On the winged helix-turn-helix domain-containing protein from Coleofasciculus chthonoplastes, the surface covered by the binder joins an exposed strand to a patch of neighboring helices. The binder is a 63-residue minibinder. Every structure and ranking described here is computed, not measured, so experiments could tell a different story.

Target sequence, possibly one domain of the full protein: MQFVMKLNFSIPVKHQQKFQYTSHVTKTERINQLNDFIFKSQDVRECKRAEAVKLRLLGISYQEIVNKLGVSIGFIAKSQRQYTARGLDGIKLQYKGSKGYLTPTQKAEIYRWINRSINCNVSALKRYLKDNYNVVFKSKESYYKILRESRVYWRQAKKDKR
Starting binder sequence: QLLLVEVYYEGEKVDEFIIDVDGMTFSDIIRETRRELEVIAEDIAPYVGAIVNFEVEMELLPQ

This is the structural model for those sequences.
Amino acid sequence: MQFVMKLNFSIPVKHQQKFQYTSHVTKTERINQLNDFIFKSQDVRECKRAEAVKLRLLGISYQEIVNKLGVSIGFIAKSQRQYTARGLDGIKLQYKGSKGYLTPTQKAEIYRWINRSINCNVSALKRYLKDNYNVVFKSKESYYKILRESRVYWRQAKKDKR
Amino acid sequence: QLLLVEVYYEGEKVDEFIIDVDGMTFSDIIRETRRELEVIAEDIAPYVGAIVNFEVEMELLPQ
């Protein structure tokens, strides 16, 4: 039997911190880049991501994009963040299975980063892995495993220092 | 004890995070959840001052 509690929160946004492009590419060049990507892509999800970003660059409202593309506001916002951070690489699908993608050295770095974070969440871990190691897992269980391994790693490290 | 918090916006799962709830009251959990949701809201919101409404699901993870 699974016990799940459901709650509602209303969150006022106090400020917005976004990644800044370091590129000197113009708005028109970005639109052309996205059009070419959409033309060449064979994956509907990548196309929807690119289209969402393009429409936002053209000033189209979130609600109109939701209506046109059948996507959520969250989908649009995430697509924009990833494109802003990484260009086309941020909107390409990059799924890897959990097997063998992280070296022991990388895992140690990840565990140190988790330990320094107050209440590290799966979203933060996902972002960190994608940004620093270009790794995205298909299943949330892969991220939970990493978080649990971090607890074991540091529990053992504290024991060894005694 | 780990608590999984799954975050939904307009019926779609947009994020999730884990809270270590050892030694925490329910009020502590709500406060920490709100703090995490503030970060997520900054990513989603179209402008400063917007109010973002989340539905969350909380589940205790097995040890």

In the starting design, binder strand 3 runs alongside the target strand M5 to V13, held by backbone hydrogen bonds from G49, A50, V52, F54, V56 and M58. Binder helix 1 lies against the same strand, where I30, T33, R34 and L37 meet target F9 and I11. Charge contributes too: binder E57 pairs with target K6, and binder D43 with target R81. Each variant below is built from the best design so far and compared with it.

The first variant carries E to S at position 32, L to I at position 37 and V to F at position 56. On helix 1, E32 has no steady target contact, while L37 packs against target F9 and I11. On strand 3, V56 shares a backbone hydrogen bond with L7 and packs on L7 and F9. With these edits, the binder likely ranks below the starting design. The model finds no placement it trusts, so new contacts cannot be read. The bulk of F56 in a packed strand is one possible cause, but no edit can be singled out. The starting design stays.

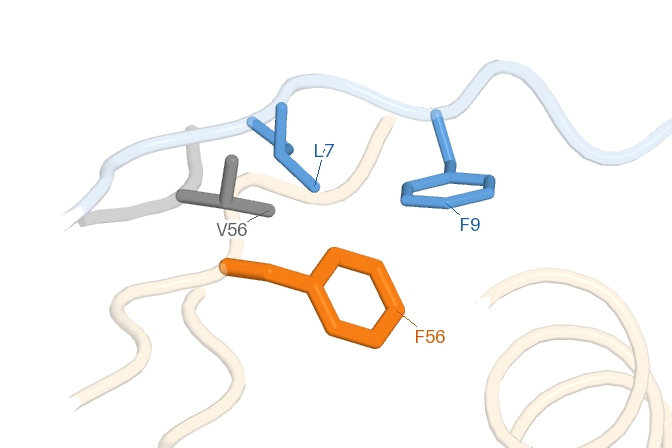
V to F at position 56 beside target L7 and F9, with the old side chain in gray, the new one in orange and target residues in blue. These views use one predicted model apiece and draw its polar contacts as dashes; the text follows the consensus of the predictions, so the two can differ.

The next variant combines E to D at position 16, N to P at position 53 and E to R at position 59. E16, on strand 2, has no steady contact. On strand 3, N53 hydrogen-bonds to target S10, and E59 bonds to Q2 while packing on Q2 and V4. Per the model, binding moves neither up nor down relative to the starting design. The pose shifts, and D43 no longer packs on R81. D16 still touches nothing steadily, P53 only grazes F9 and S10, and R59 keeps its packing but not its hydrogen bond. Proline's side chain cannot hydrogen-bond, a loss that appears tolerable in this combination. The edits are not kept.

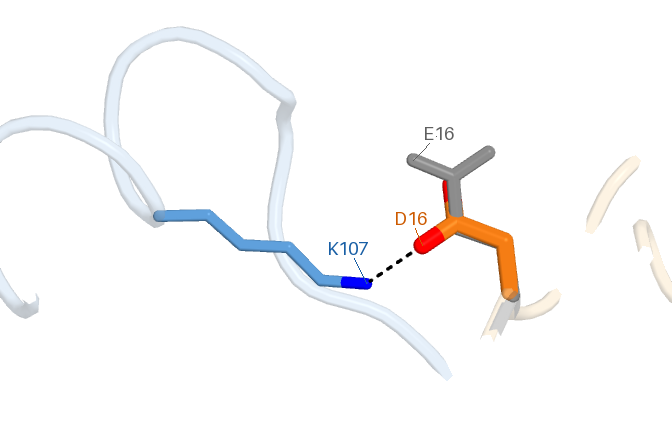
E to D at position 16, with target K107 drawn.

Three edits now fall in the loop between helix 1 and strand 3: A to V at position 45, P to I at position 46 and Y to Q at position 47. A45 packs on target V13 and its backbone hydrogen-bonds to Q16; P46 packs on Y62; Y47 lightly touches V13 and Q16. Against the target, this variant is predicted to perform better than the starting design. V45 still packs on V13 but loses the backbone bond, and I46 and Q47 only brush V13. The gains lie elsewhere in a shifted pose: L2 reaches I73, L4 reaches Y62, and D15 forms a salt bridge with R56. Those new contacts may account for the improvement. All three edits are carried forward.

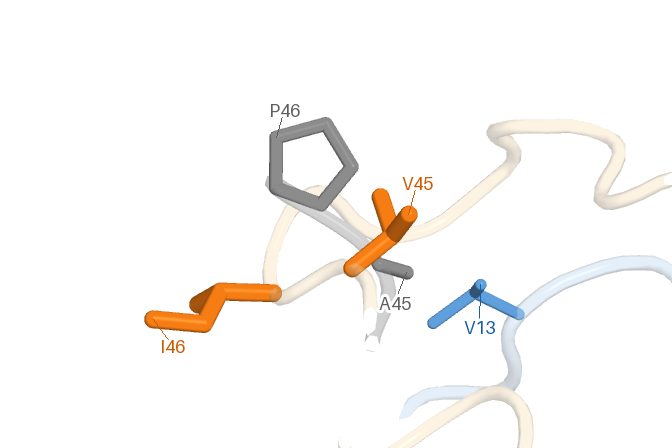
A to V at position 45 and P to I at position 46, near target V13.

On helix 1, the edits are E to Y at position 36, V to Y at position 39 and E to P at position 42. E36 and V39 have no steady contact, and E42 only skims target V13, K14 and Q16. Together, the edits seem to help binding by a wide margin, according to the model. Y36 packs on Q80, Y39 packs on R30, L57, Y83 and T84, and P42 packs on V13. The backbone of Y39 also hydrogen-bonds to R30. Nearby, E32 gains a salt bridge with R81 and R35 packs on T84, while L4 and E16 lose their contacts with Y62. A likely reason is that the large aromatic side chains let helix 1 cover much more of the target's helices. All three edits are carried forward.

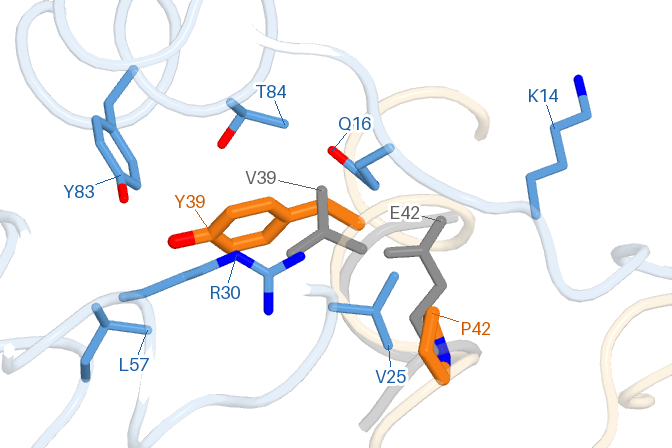
V to Y at position 39 and E to P at position 42, near target R30, L57, Y83 and T84.

The following variant has G to Q at position 23, R to D at position 34 and D to E at position 43. G23, in a loop, touches nothing steadily. On helix 1, R34 packs on target F9 and I11, and D43 packs on T26 and K27 while its side chain hydrogen-bonds to the backbone of K27. With these edits, the binder likely ranks far below the best design so far. E43 keeps every contact of D43, and Q23 adds none. D34 keeps F9 but loses I11, and R35 comes off T84. The shorter D34 probably offers less surface for packing, though the drop cannot be assigned to it alone. The edits are dropped.

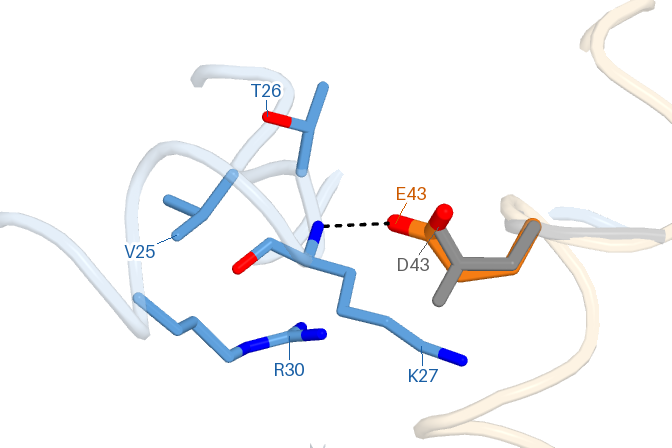
D to E at position 43, near target T26 and K27.

Next come Y to E at position 36, V to P at position 48 and I to T at position 51. Y36 packs on target Q80, V48 in the loop skims V13, and I51 on strand 3 packs on S10 and P12. Per the model, binding moves sharply downward relative to the best design so far. E36 loses Q80, P48 packs on H15, and T51 keeps S10 but not P12. In the shifted pose, A41 gains I11, but E32 loses its salt bridge with R81 and the backbone of I18 loses its bond to Y62. Replacing an aromatic ring and a greasy side chain with polar ones plausibly weakens the packing. The best design is unchanged.

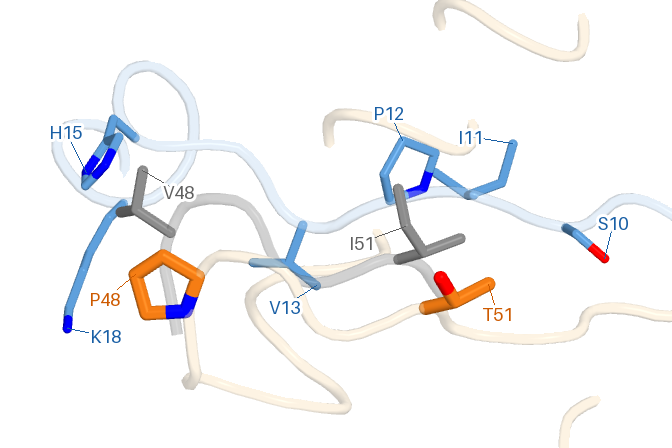
V to P at position 48 and I to T at position 51, near target S10, P12 and H15.

Two edits follow: L to F at position 2 and Q to Y at position 47. L2, on strand 1, packs on target I73, and Q47 grazes V13. Against the target, this variant is predicted to perform worse than the best design so far. F2 packs on both I73 and G74, and Y47 still only grazes V13. The backbone of L60 gains a hydrogen bond to Q2, but R35 leaves T84 and A85, and Y39 leaves L57. Those lost helix contacts fit the decline, although the contacts do not show which edit causes them. Neither edit is kept.

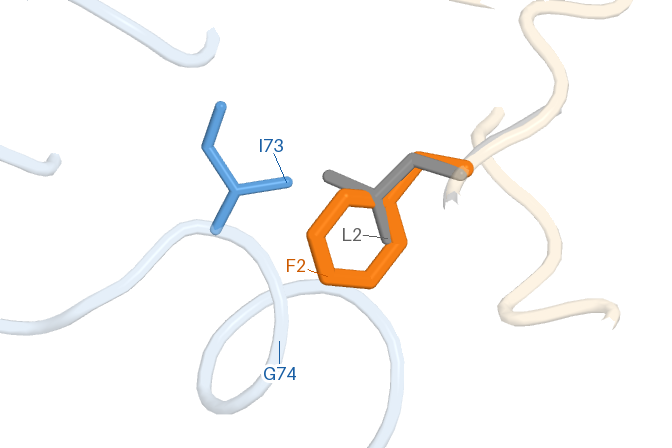
L to F at position 2, alongside target I73 and G74.

L to F at position 2 appears again, now with F to L at position 17. L2 packs on target I73, and F17, on strand 2, lightly touches Y62 and Q80. The pair seems to help binding, by the model's estimate. F2 again packs on I73 and G74, L17 makes the same light touches as F17, and D43 no longer packs on T26. The larger ring at position 2 gains the same contacts in both variants that carry it, so it cannot by itself explain why one falls and the other rises. Both edits are carried forward.

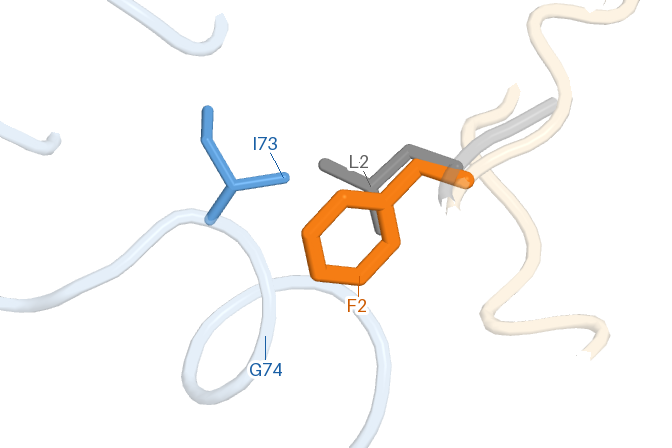
L to F at position 2 in the variant that also carries F17L, near target I73 and G74.

On strand 3, the edits are A to K at position 50 and N to P at position 53. A50 shares a backbone hydrogen bond with target V13, and N53 hydrogen-bonds to S10. With this pair, the binder likely ranks far below the best design so far. The model reaches no dependable placement, so the new contacts are unknown. The long, charged K50 may fit poorly where a small residue sat, but the two effects are not separated. The edits are dropped.

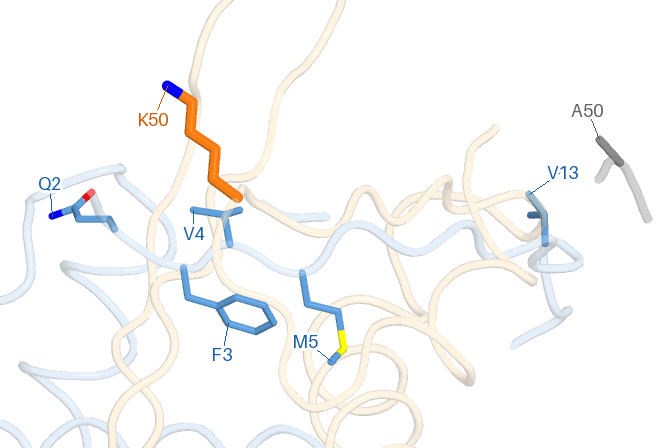
A to K at position 50, with target V13 and M5 among the residues drawn.

The next variant has E to T at position 16, E to D at position 32 and I to L at position 51. The backbone of E16 hydrogen-bonds to target R56, E32 forms a salt bridge with R81, and I51 packs on S10 and P12. Per the model, binding drops far below that of the best design so far. T16 and D32 have no steady contact, and L51 keeps only P12. The pose shifts: F2 leaves I73 and G74, and D15 loses its salt bridge with R56, while P42 gains Q16 and V45 gains V13. D is shorter than E, so D32 may simply not reach R81. The best design stays in place.

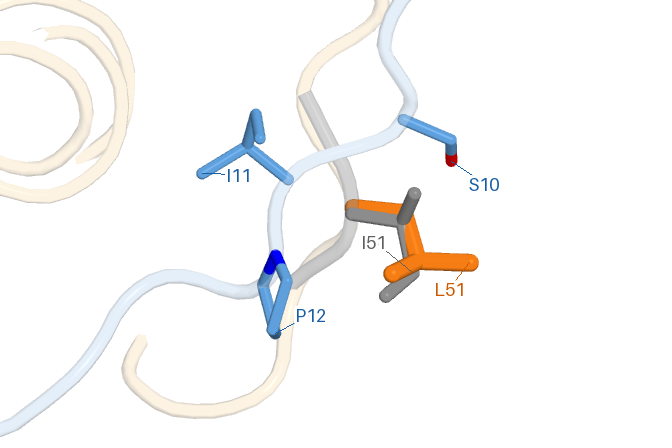
I to L at position 51, near target S10 and P12.

E to Q at position 32, P to V at position 42 and N to S at position 53 come next. E32 packs on and pairs with target R81, P42 packs on H24, and N53 hydrogen-bonds to S10. Against the target, this variant is predicted to perform worse than the best design so far. Q32 still packs on R81 but without the salt bridge, V42 packs on V13 instead of H24, and S53 only brushes F9 and S10. Y36 also loses Q80. Neutral Q cannot pair with R81's charge, which probably contributes. None of the edits is kept.

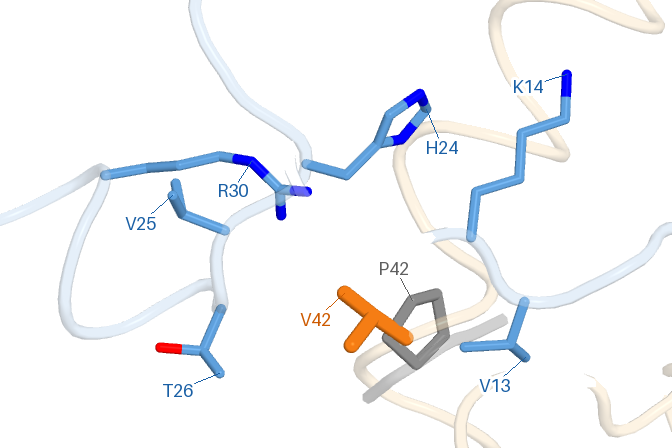
P to V at position 42, near target V13 and H24.

This variant carries F to Y at position 26, R to E at position 35 and E to V at position 57. F26 packs on target M5, R35 packs on T84 and A85, and E57 packs on V4 and K6 with a salt bridge to K6. Together, the edits seem to hurt binding badly, in the model's view. Y26 keeps M5, E35 has no steady contact, and V57 keeps only packing on K6. In the shifted pose, L60 gains contacts with F3, but F2 leaves I73 and G74, and D15 loses R56. Uncharged V57 cannot pair with K6, a likely part of the loss. The best design is unchanged.

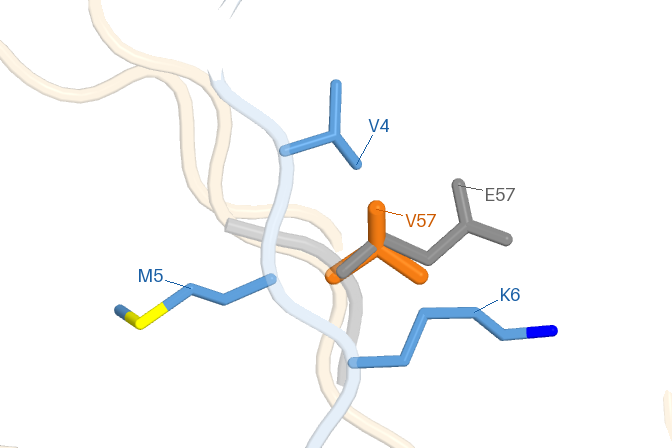
E to V at position 57, near target V4 and K6.

Here V to P at position 48 is paired with E to R at position 59. V48 packs on target H15, while E59 hydrogen-bonds to Q2 and packs on Q2 and V4. With both edits, the binder likely ranks far below the best design so far. P48 still packs on H15, and R59 keeps V4 but loses Q2. These contact changes look too small to explain so large a drop. The edits are dropped.

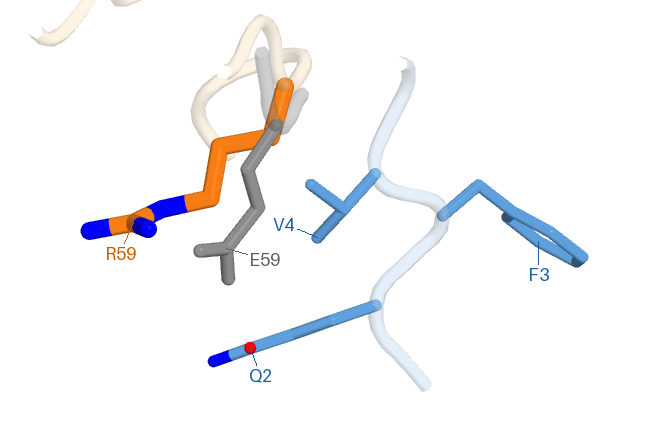
E to R at position 59, near target Q2 and V4.

F to T at position 2, E to N at position 38 and E to D at position 55 form the next set. F2 packs on target I73 and G74, E38 packs on I11 and pairs with K14, and E55 lightly touches L7 and N8. Per the model, binding moves steeply downward relative to the best design so far. No reliable placement emerges, so the new contacts cannot be described. T2 has far less surface than F2, and N38 has no charge to offer K14; either could matter. The best design stays.

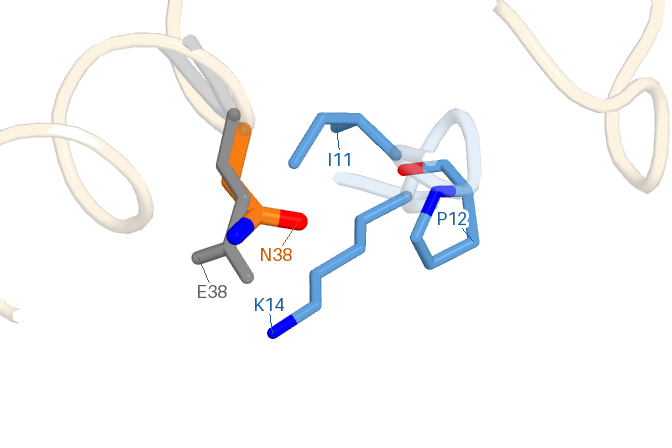
E to N at position 38, near target I11 and K14.

Another variant introduces P to L at position 42, I to F at position 51 and V to W at position 52. P42 packs on target H24, I51 packs on S10 and P12, and V52 shares a backbone hydrogen bond with I11. Against the target, this variant is predicted to perform far worse than the best design so far. Contacts are gained: F51 adds I11, W52 keeps its backbone bond and packs on I11, P12, V13 and Q17, and D43 pairs with R30. L42, however, makes only light touches, R34 leaves I11, V48 leaves H15, and G49 loses its backbone bond with V13. The added bulk may disturb the strand pairing. The edits are not kept.

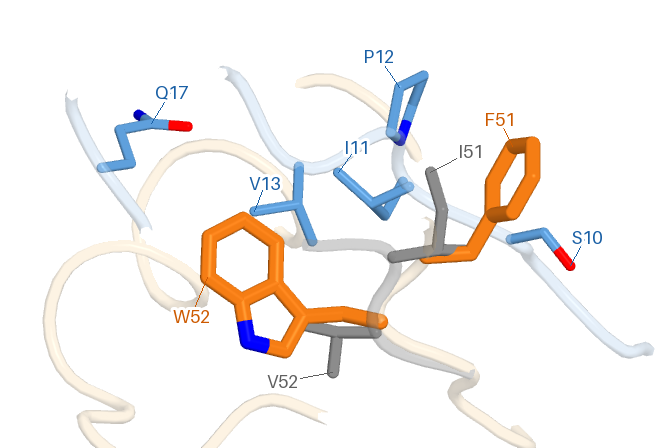
I to F at position 51 and V to W at position 52, near target I11, P12, V13 and Q17.

F to Y at position 2, R to N at position 35 and E to L at position 38 are tried together. F2 packs on target I73 and G74, R35 packs on T84 and A85, and E38 packs on I11 with a salt bridge to K14. As a set, the edits seem not to matter for predicted binding. Y2 keeps its packing, and its side chain adds a hydrogen bond to the backbone of G74. N35 only grazes T84, while L38 trades the salt bridge for packing on I11 and P12. The gains and losses may roughly cancel. The best design is retained without these edits.

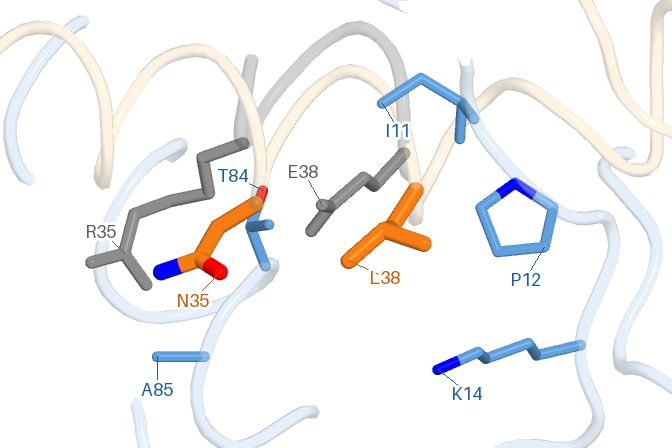
R to N at position 35 and E to L at position 38, near target I11, P12, K14, T84 and A85.

The next set is A to G at position 41, D to Y at position 43 and V to I at position 45. A41 lightly touches target I11 and V13, the side chain of D43 hydrogen-bonds to the backbone of K27, and V45 grazes V13. With these edits, the binder likely ranks far below the best design so far. None of the three new residues has a steady contact. The pose shifts, with M58 gaining M5 and L60 gaining F3, while R35 loses A85, Y36 loses Q80 and Y39 loses L57. Losing the D43 bond may contribute, but the contacts do not separate it from the other changes. The edits are dropped.

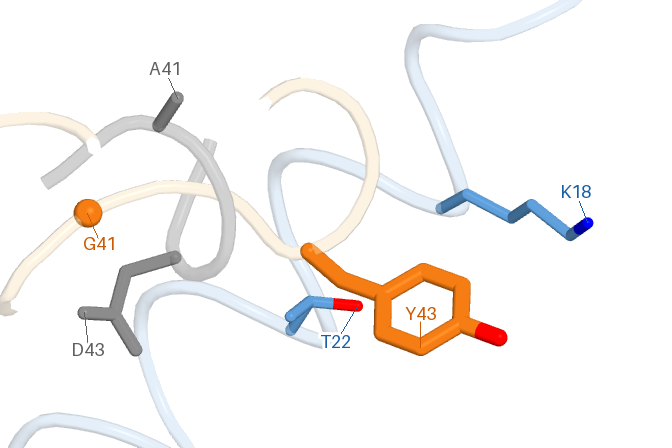
A to G at position 41 and D to Y at position 43, with target K18 and T22 drawn.

The best design overall is therefore the one that gained L2F and F17L, on top of A45V, P46I, Y47Q, E36Y, V39Y and E42P. It is predicted to rank far above the starting design.

Final binder sequence: QFLLVEVYYEGEKVDELIIDVDGMTFSDIIRETRRYLEYIAPDIVIQVGAIVNFEVEMELLPQ

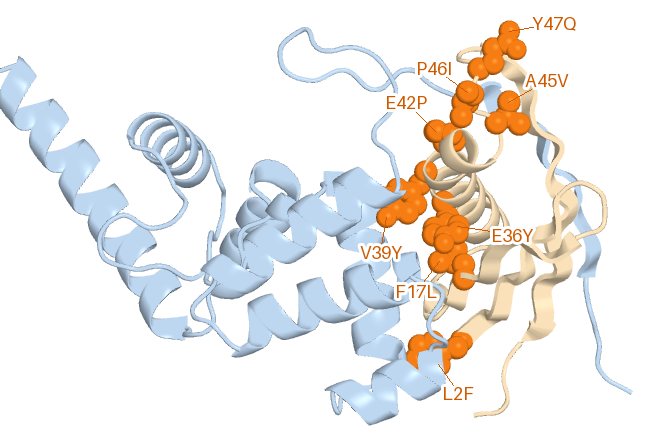
The whole final complex, with the target in pale blue, the binder in pale orange and the side chains that differ from the start as orange spheres.

The predictions favor a binder that pairs strand 3 with the target strand M5 to V13 and lays helix 1 across both that strand and the neighboring helices. On strand 3, positions 49 to 58 carry the backbone pairing. Compact A50, I51 and V52 are the safer choices, since every variant that changes them ranks far lower, though always alongside other edits. E57 suits target K6, while N53 and E59 seem more negotiable, because replacing both once left the ranking level.

On helix 1, aromatic Y36 and Y39 suit the surface around Q80, R30, L57, Y83 and T84. E32 is best kept long and negative to face R81: S, D and Q all appear in variants that rank lower. P42 is favored over V or L. D43 is worth keeping, since even the similar E appears in a variant that falls far. Position 35 appears to tolerate N but not negative E, and position 38 accepts L in a set that holds level, whereas N appears in one that falls.

At position 2, a large aromatic side chain, F or Y, suits I73 and G74, provided its partner edits are compatible. In the loop, V48 should not become P, which appears in two variants that both fall far. Above all, more contact is not always better: bulk added along the paired strand can come with a large predicted loss.